Engineer: A cysteine sits at this site on a DsrE family protein from Listeria, on a surface rich in glutamates.

The target sequence is: MNILLHINDAERFPMLRSNIKNLTKAEFDGTITVVANGGAVKKYYEEDERKFLEAFAERVEFIACCNSLAANHLYAEDLPPMIEIVPNGILEVVERQAEGYGYIKV

The starting antibody Fv is: VH: QVQLVESGGGVVQPGRSLRLSCAASGFTTRYSEMHWVRQAPGKGLEWVAVIRFKGGGKYYTDSVKGRFTISRDNSKNTLYLQMNTLRAEDTAVYYCARAPRGSGGRFTEALDVWGKGTTVTVSS VL: DIQMTQSPSSLSASVGDRVTITCRASQSVDFFLNWYQQKPGKAPKLLIYAASRLQSGVPSRFSGSGSGTDFTLTISSLQPEDFATYYCQQTYSRSWTFGGGTKVEIK

Computed backbone of the complex, before any changes:
Amino acid sequence: MNILLHINDAERFPMLRSNIKNLTKAEFDGTITVVANGGAVKKYYEEDERKFLEAFAERVEFIACCNSLAANHLYAEDLPPMIEIVPNGILEVVERQAEGYGYIKV
Amino acid sequence: QVQLVESGGGVVQPGRSLRLSCAASGFTTRYSEMHWVRQAPGKGLEWVAVIRFKGGGKYYTDSVKGRFTISRDNSKNTLYLQMNTLRAEDTAVYYCARAPRGSGGRFTEALDVWGKGTTVTVSS
Amino acid sequence: DIQMTQSPSSLSASVGDRVTITCRASQSVDFFLNWYQQKPGKAPKLLIYAASRLQSGVPSRFSGSGSGTDFTLTISSLQPEDFATYYCQQTYSRSWTFGGGTKVEIK
Repeated sequence: MNILLHINDAERFPMLRSNIKNLTKAEFDGTITVVANGGAVKKYYEEDERKFLEAFAERVEFIACCNSLAANHLYAEDLPPMIEIVPNGILEVVERQAEGYGYIKV
Repeated sequence: QVQLVESGGGVVQPGRSLRLSCAASGFTTRYSEMHWVRQAPGKGLEWVAVIRFKGGGKYYTDSVKGRFTISRDNSKNTLYLQMNTLRAEDTAVYYCARAPRGSGGRFTEALDVWGKGTTVTVSS
Repeated sequence: DIQMTQSPSSLSASVGDRVTITCRASQSVDFFLNWYQQKPGKAPKLLIYAASRLQSGVPSRFSGSGSGTDFTLTISSLQPEDFATYYCQQTYSRSWTFGGGTKVEIK
């Protein structure tokens, strides 16, 4: 089973962290993939989120939408190394759902 | 001194298997999107497969789905392509290539480092 | 899958000529378009990324333009080392499709 956590709002990042922690405590053995769109991509650049991202870098696939980075004037070279970029986060969500990922709006 | 070196090519009969390897040096494959691209004799480039970060993003061209498997061993800094049920149409030079995350605020999955290629010939 | 139509398939030119190669996508790829050069027996080499950005170490006589569906690679003054085959590639969709290539030959 594969889970897609879709986050658009930076203010929802505490809930994203809780969701990821709860899935790992439940020993969920499927994939955990995060797609960040909109303002949520800013959180990947915040120093106080860096420890969380590093702690879960091996377990969680963290994805940023390229169009959202551009809209927020953020540069790809400044992203933490574990963050993956896709051209269009909405298209990525659609493609993952077509592959049978369970969709969860954060 | 970023380098990719492919190996494992050869001549095989249809229906057989081969495993290609791509050894990386000068960078880590852990945080790199890695691709296989092939070129049949006298033909153009054809994208074959990609592995993104952490293994959740593996994608293949339609003609190899179910037969080829891309994988990565980060401890050996090595990319693999397992090719099963080979067909004559799989005959090509196989390149591995790296797509860095981008620079200057632009991400495009451009293949900035290529290996020299390894030749696979499928014939009876 | 997004189809990439490259034209011409081949051309003959002299040193010093301006060369223009076109690439058309079957649907918009925004600026997710790259250009590669390949010489016989060698691996491809990245020239242009993001439609118009010059890769480090590539001479300034190479330039790219376009967005959406129509893209152009231009060599402003062809040099002897530029006789090669050129490929475009889209990376907007999960098919990472290459164009058919344009062979640039000495006249």

How should I read the results?

Analyst: All structures and binding effects here are computed, not measured. Antibody residues carry VH or VL, the rest belong to the target, and numbering is sequential along each chain. Each mutant is compared with the parent sequence, the best design so far, and its mutations carry forward only if it does better.

Engineer: Take VH Gly56Met/Phe107Asn. VH Gly56 grazes Glu61, Arg96 and Tyr101, while VH Phe107, in CDR-H3, rests on Cys66, Ile85, Val86 and Pro87. What happens?

Analyst: Predicted binding is sharply reduced, and no reliable pose emerges. A small polar asparagine probably cannot replace an aromatic ring on that nonpolar patch, though the methionine may also contribute.

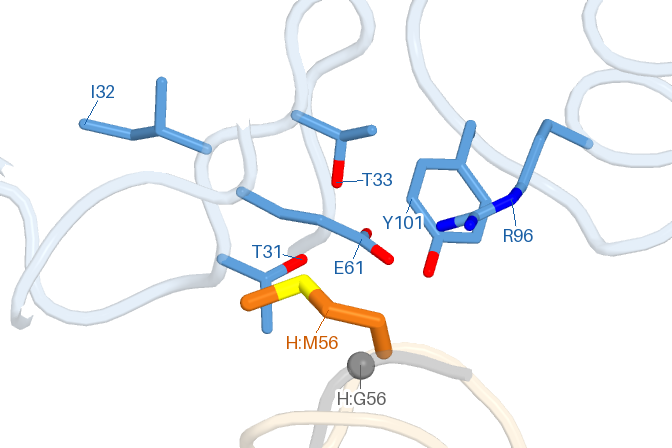
VH Gly56Met near Glu61, Arg96 and Tyr101, with the old side chain gray, the new one orange and target residues blue. These views use one predicted model apiece and draw its polar contacts as dashes; the description keeps to bonds found in a majority of the models.

Engineer: What about VL Phe32Tyr/Tyr92Phe? VL Phe32 lies against Cys66 and Pro87. VL Tyr92 touches Pro87 and Leu91 and hydrogen-bonds to Asn88.

Analyst: Predicted binding is reduced. The new tyrosine hydrogen-bonds to Asn67 and the Pro87 backbone but leaves Cys66, and the new phenylalanine keeps only Leu91. The added polar bonds apparently do not repay the lost contacts.

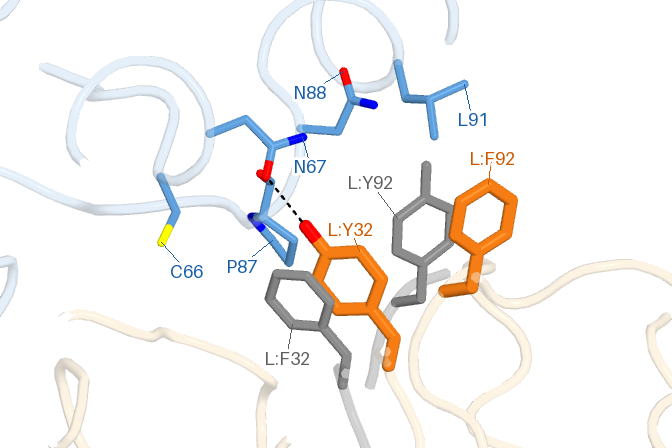
VL Phe32Tyr/Tyr92Phe with Cys66, Asn67, Pro87, Asn88 and Leu91.

Engineer: In VH Gly105Tyr/Phe107Leu, the glycine's backbone starts out bonded to Glu77, and the phenylalanine covers the Cys66 patch.

Analyst: This pair reduces predicted binding. Neither new residue holds a lasting target contact. Leucine may be too small for the patch, or losing the flexible glycine may reshape the loop.

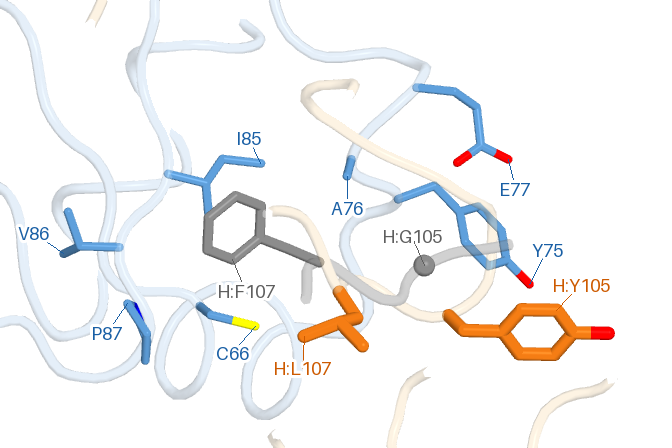
VH Gly105Tyr/Phe107Leu with Cys66, Glu77, Ile85 and Pro87.

Engineer: And VH Gly56Phe/Phe107Arg, replacing the glycine near Glu61 and that same ring on Cys66?

Analyst: There is a large reduction in predicted binding, with no trustworthy pose. Placing a charge on a nonpolar surface is a plausible cause, but so is the bulk added at VH position 56.

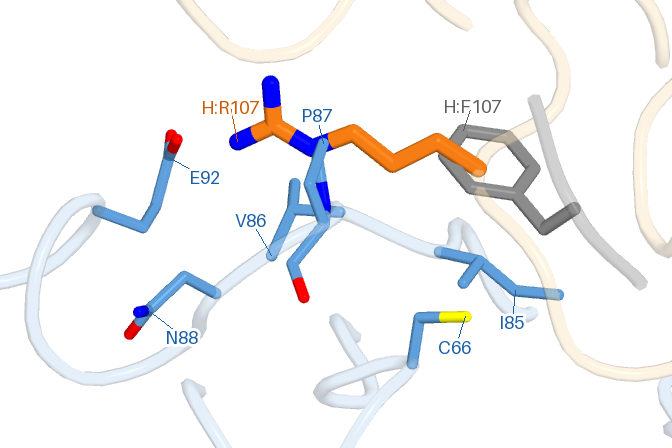
VH Phe107Arg laid onto the parent pose, near Cys66, Ile85, Val86 and Pro87.

Engineer: VH Phe107Leu/VL Tyr92Asn changes rings that both touch Pro87, the tyrosine also reaching Asn88 and Leu91.

Analyst: Predicted binding is greatly reduced, and the antibody cannot be placed with confidence. Removing both rings probably leaves too little packing around Pro87.

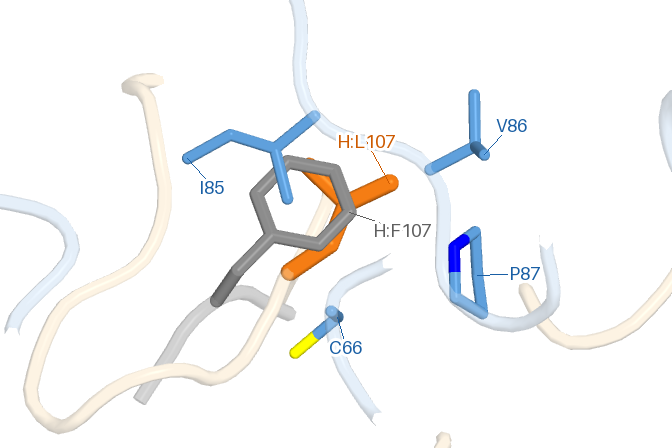
VH Phe107Leu beside Cys66, Ile85, Val86 and Pro87.

Engineer: How does VL Phe31Asn fare? That CDR-L1 phenylalanine has no stable contact with the target.

Analyst: Predicted binding is greatly improved, and this mutant becomes the parent sequence. The asparagine has no stable contact either, but CDR-H3 contacts change. VH Gly104 gains a backbone bond with Ala76, VH Gly105 releases Glu77, and VH Phe107 trades Val86 for Leu69. The effect seems indirect, and the contacts do not reveal its cause.

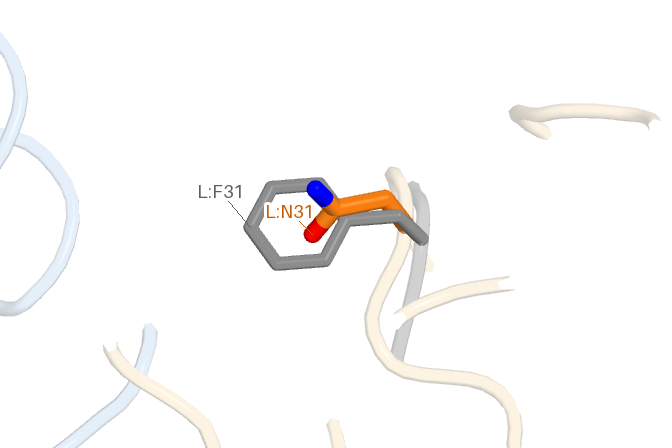
VL Phe31Asn, with no target residue near enough to draw.

Engineer: Consider VH Phe107Pro/Glu109Leu. The phenylalanine now sits against Cys66, Leu69, Ala70, Leu74, Tyr75 and Ala76, and the glutamate against Ile85.

Analyst: The mutant shows strongly reduced predicted binding. Proline touches Cys66, Ala76 and Ile85, leucine touches Cys66 and Pro87, and VH Gly104 loses its bonds to Ala76 and Glu77. Proline may cover too little surface and distort the loop, although its effect is not isolated.

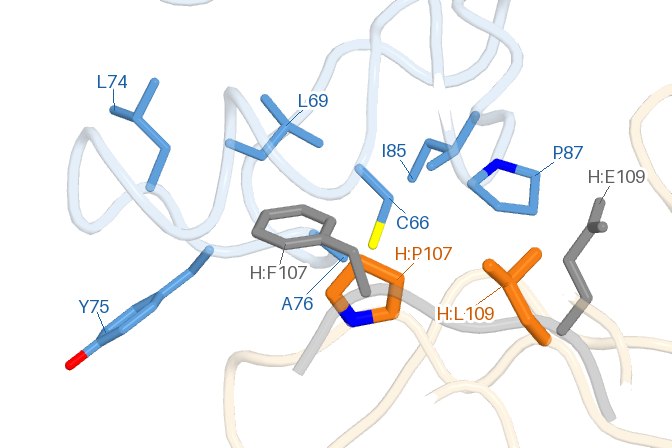
VH Phe107Pro/Glu109Leu with Cys66, Leu69, Ala76, Ile85 and Pro87.

Engineer: What of VL Thr91Phe/Arg94Lys? The threonine only brushes Pro87. The arginine forms salt bridges with Glu92, Glu95 and Glu99, close to the like-charged Arg96.

Analyst: Predicted binding is reduced by a wide margin, without a dependable pose. Lysine keeps the charge but may not span those glutamates as arginine's broad tip does. The phenylalanine could also crowd CDR-L3.

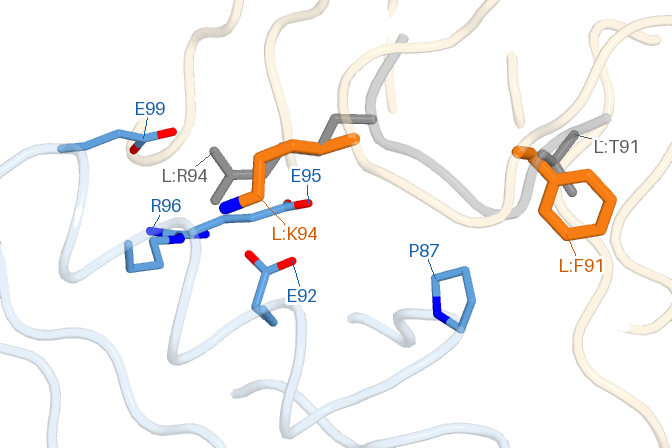
VL Thr91Phe/Arg94Lys with Pro87, Glu92, Glu95, Arg96 and Glu99.

Engineer: In VH Lys54Asn/Ser103Leu, the original lysine lies along Glu58 and Glu61 and bonds to the Ala57 backbone. The serine hydrogen-bonds to Glu77.

Analyst: These mutations greatly reduce predicted binding, and the pose is uncertain. One removes a positive charge and the other a hydroxyl, both of which probably suit the nearby carboxylates.

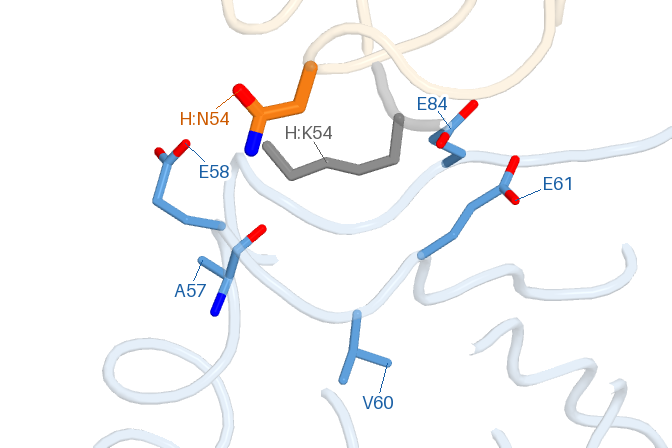
VH Lys54Asn laid onto the parent pose, near Ala57, Glu58 and Glu61.

Engineer: And VH Tyr31Glu/Arg101Ser? The tyrosine rests on Pro81 and Met82. The arginine bonds to the backbones of Leu79, Pro80 and Ile83 and leans on Leu79 and Ile85.

Analyst: Predicted binding is much reduced. The pose shifts, the new glutamate lies near Glu58, and the serine merely skims Glu84. VH Arg52 and VH Phe53 lose hydrogen bonds too. Charge repulsion and the loss of the arginine's backbone grip are both likely contributors.

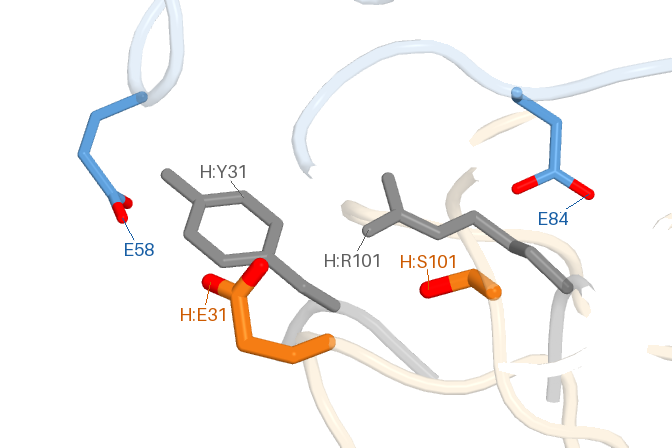
VH Tyr31Glu/Arg101Ser near Glu58 and Glu84, with the old binder laid onto the new pose.

Engineer: VH Gly102Lys replaces a glycine in faint contact with Ala76. What follows?

Analyst: A steep reduction in predicted binding. The lysine finds no steady partner, while VH Arg52 loses its bond to the Ile85 backbone and VH Phe53 loses its Ile83 packing and Glu84 bond. A side chain here may disturb how the antibody seats on that stretch.

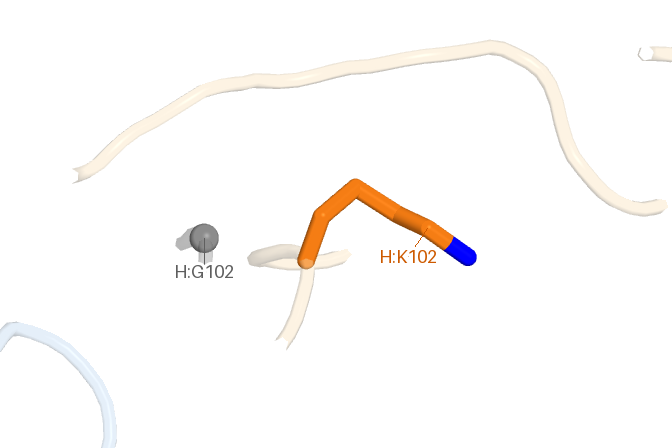
VH Gly102Lys, with no target residue within drawing range.

Engineer: What about VH Phe53Tyr in CDR-H2? The phenylalanine covers Met82, Ile83 and Glu84, and its backbone bonds to Glu84.

Analyst: Predicted binding is sharply reduced. Tyrosine keeps only the Glu84 packing, and VH Gly104 loses its Ala76 bond. The sole difference is a hydroxyl, which suggests a snug fit that favors a nonpolar ring.

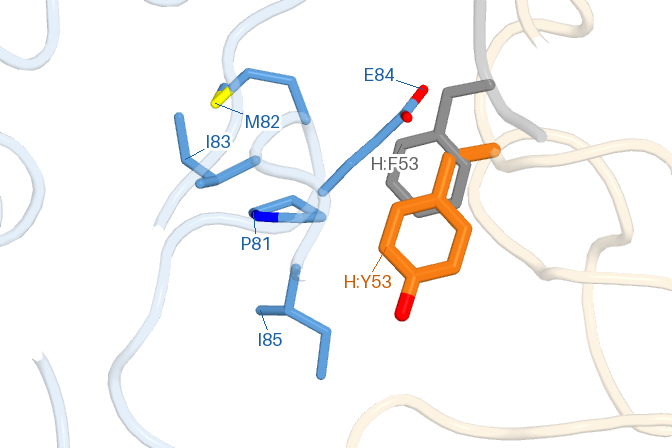
VH Phe53Tyr beside the target stretch from Pro81 to Ile85.

Engineer: And VH Thr108Val, where the threonine just reaches Ile85?

Analyst: It leaves predicted binding greatly reduced. Valine has no persistent contact, VH Arg101 shifts its packing from Leu79 to Ala76 and Pro81, and VH Phe53 loses its Glu84 bond. The two side chains are similar in size, so threonine's hydroxyl may help shape the loop.

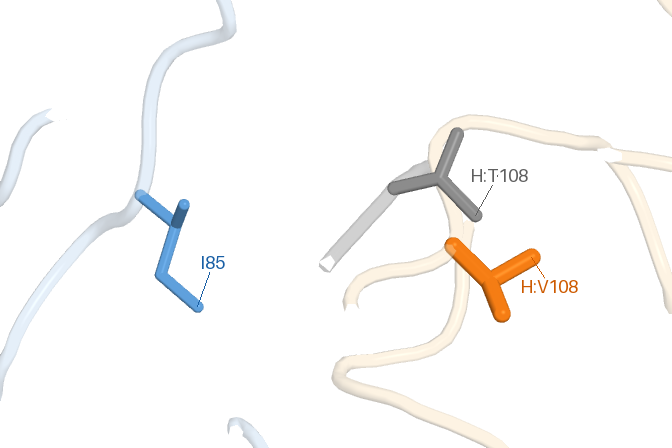
VH Thr108Val near Ile85.

Engineer: In VH Gly105Asn/Glu109Leu, the glycine lightly touches Ala70, Leu74 and Tyr75, and the glutamate lies against Ile85.

Analyst: Predicted binding is improved, so both mutations join the parent sequence. Asparagine grazes Leu74 and Tyr75, leucine keeps the Ile85 contact, and VL Tyr92 picks up Leu91. Leucine plausibly suits Ile85 better than a charged group does, but neither mutation can be credited alone. The same leucine accompanied a loss when paired with VH Phe107Pro.

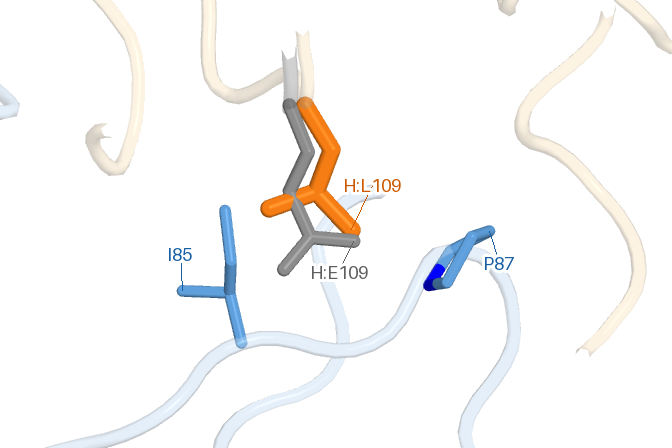
VH Glu109Leu beside Ile85 and Pro87.

Engineer: How about VH Lys54Asn/Gly102Lys? VH Lys54 now lies along Glu58 and Glu61, forming a salt bridge to Glu58, and VH Gly102 brushes Ala76.

Analyst: Predicted binding is heavily reduced. The asparagine bonds to the Val60 backbone and the new lysine meets Ala76 and Glu77. However, the salt bridge is gone, as are the bonds from VH Ser103 to Glu77 and from VH Gly104 to Ala76 and Glu77. Those losses probably outweigh the gains.

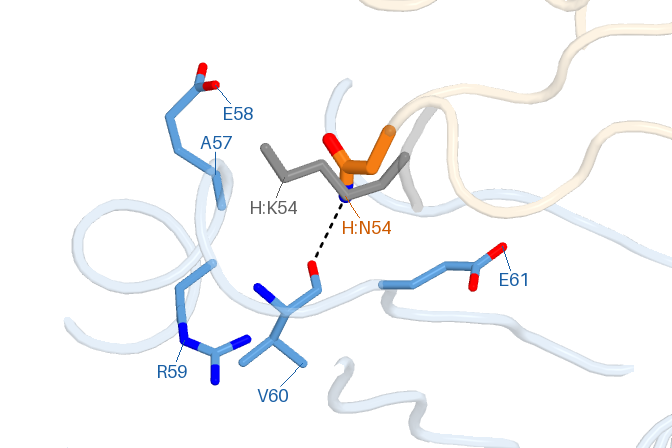
VH Lys54Asn with Ala57, Glu58, Val60 and Glu61.

Engineer: And VH Gly102Lys alone in this parent sequence, again replacing the glycine beside Ala76?

Analyst: Here predicted binding is reduced. Lysine rests on Ala76, and VH Asn105 gains a backbone bond there, but VH Ser103 and VH Gly104 again lose theirs. Lysine seems to disturb the loop in either background. The milder loss suggests that VH Lys54Asn carries a cost of its own in the paired mutant.

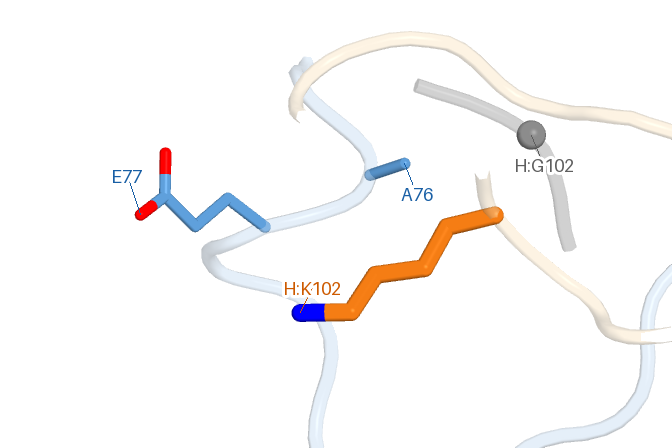
VH Gly102Lys with Ala76 and Glu77.

Engineer: Which design comes out best overall?

Analyst: The one carrying VL Phe31Asn and VH Gly105Asn/Glu109Leu. Its predicted binding is greatly improved over the start, and its interface is modelled with confidence.

Its sequence is: VH: QVQLVESGGGVVQPGRSLRLSCAASGFTTRYSEMHWVRQAPGKGLEWVAVIRFKGGGKYYTDSVKGRFTISRDNSKNTLYLQMNTLRAEDTAVYYCARAPRGSGNRFTLALDVWGKGTTVTVSS VL: DIQMTQSPSSLSASVGDRVTITCRASQSVDNFLNWYQQKPGKAPKLLIYAASRLQSGVPSRFSGSGSGTDFTLTISSLQPEDFATYYCQQTYSRSWTFGGGTKVEIK

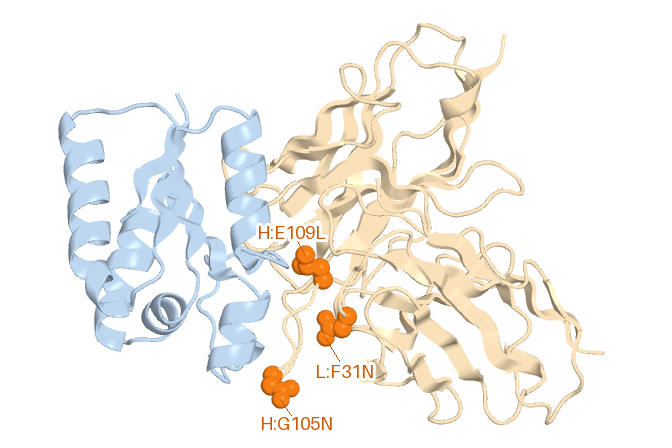
The whole final complex, with the target pale blue, the binder pale orange and side chains that differ from the start as orange spheres.

Engineer: So what does this target want from a binder?

Analyst: The predictions favor aromatic rings on its nonpolar patches: VH Phe107 by Cys66 and Leu69, VH Phe53 and VH Tyr31 around Met82, and VL Phe32 and VL Tyr92 around Pro87. VH Leu109 adds a nonpolar contact with Ile85.

They also favor positive side chains facing the glutamates, with VH Arg30 and VH Lys54 at Glu58, VH Arg52 at Glu84, and VL Arg94 at Glu92, Glu95 and Glu99. In CDR-H3, VH Arg101 holds the target's backbone, while the small VH Ser103 and VH Gly104 hydrogen-bond around Glu77. Many of these preferences rest on contacts or paired mutations, so they are less certain than those from single changes.

The single changes favor asparagine over phenylalanine at VL position 31, and argue against tyrosine at VH 53, lysine at VH 102 and valine at VH 108. Replacing VH Phe107 is also best avoided, since every mutant that does so has reduced predicted binding, though always alongside another mutation.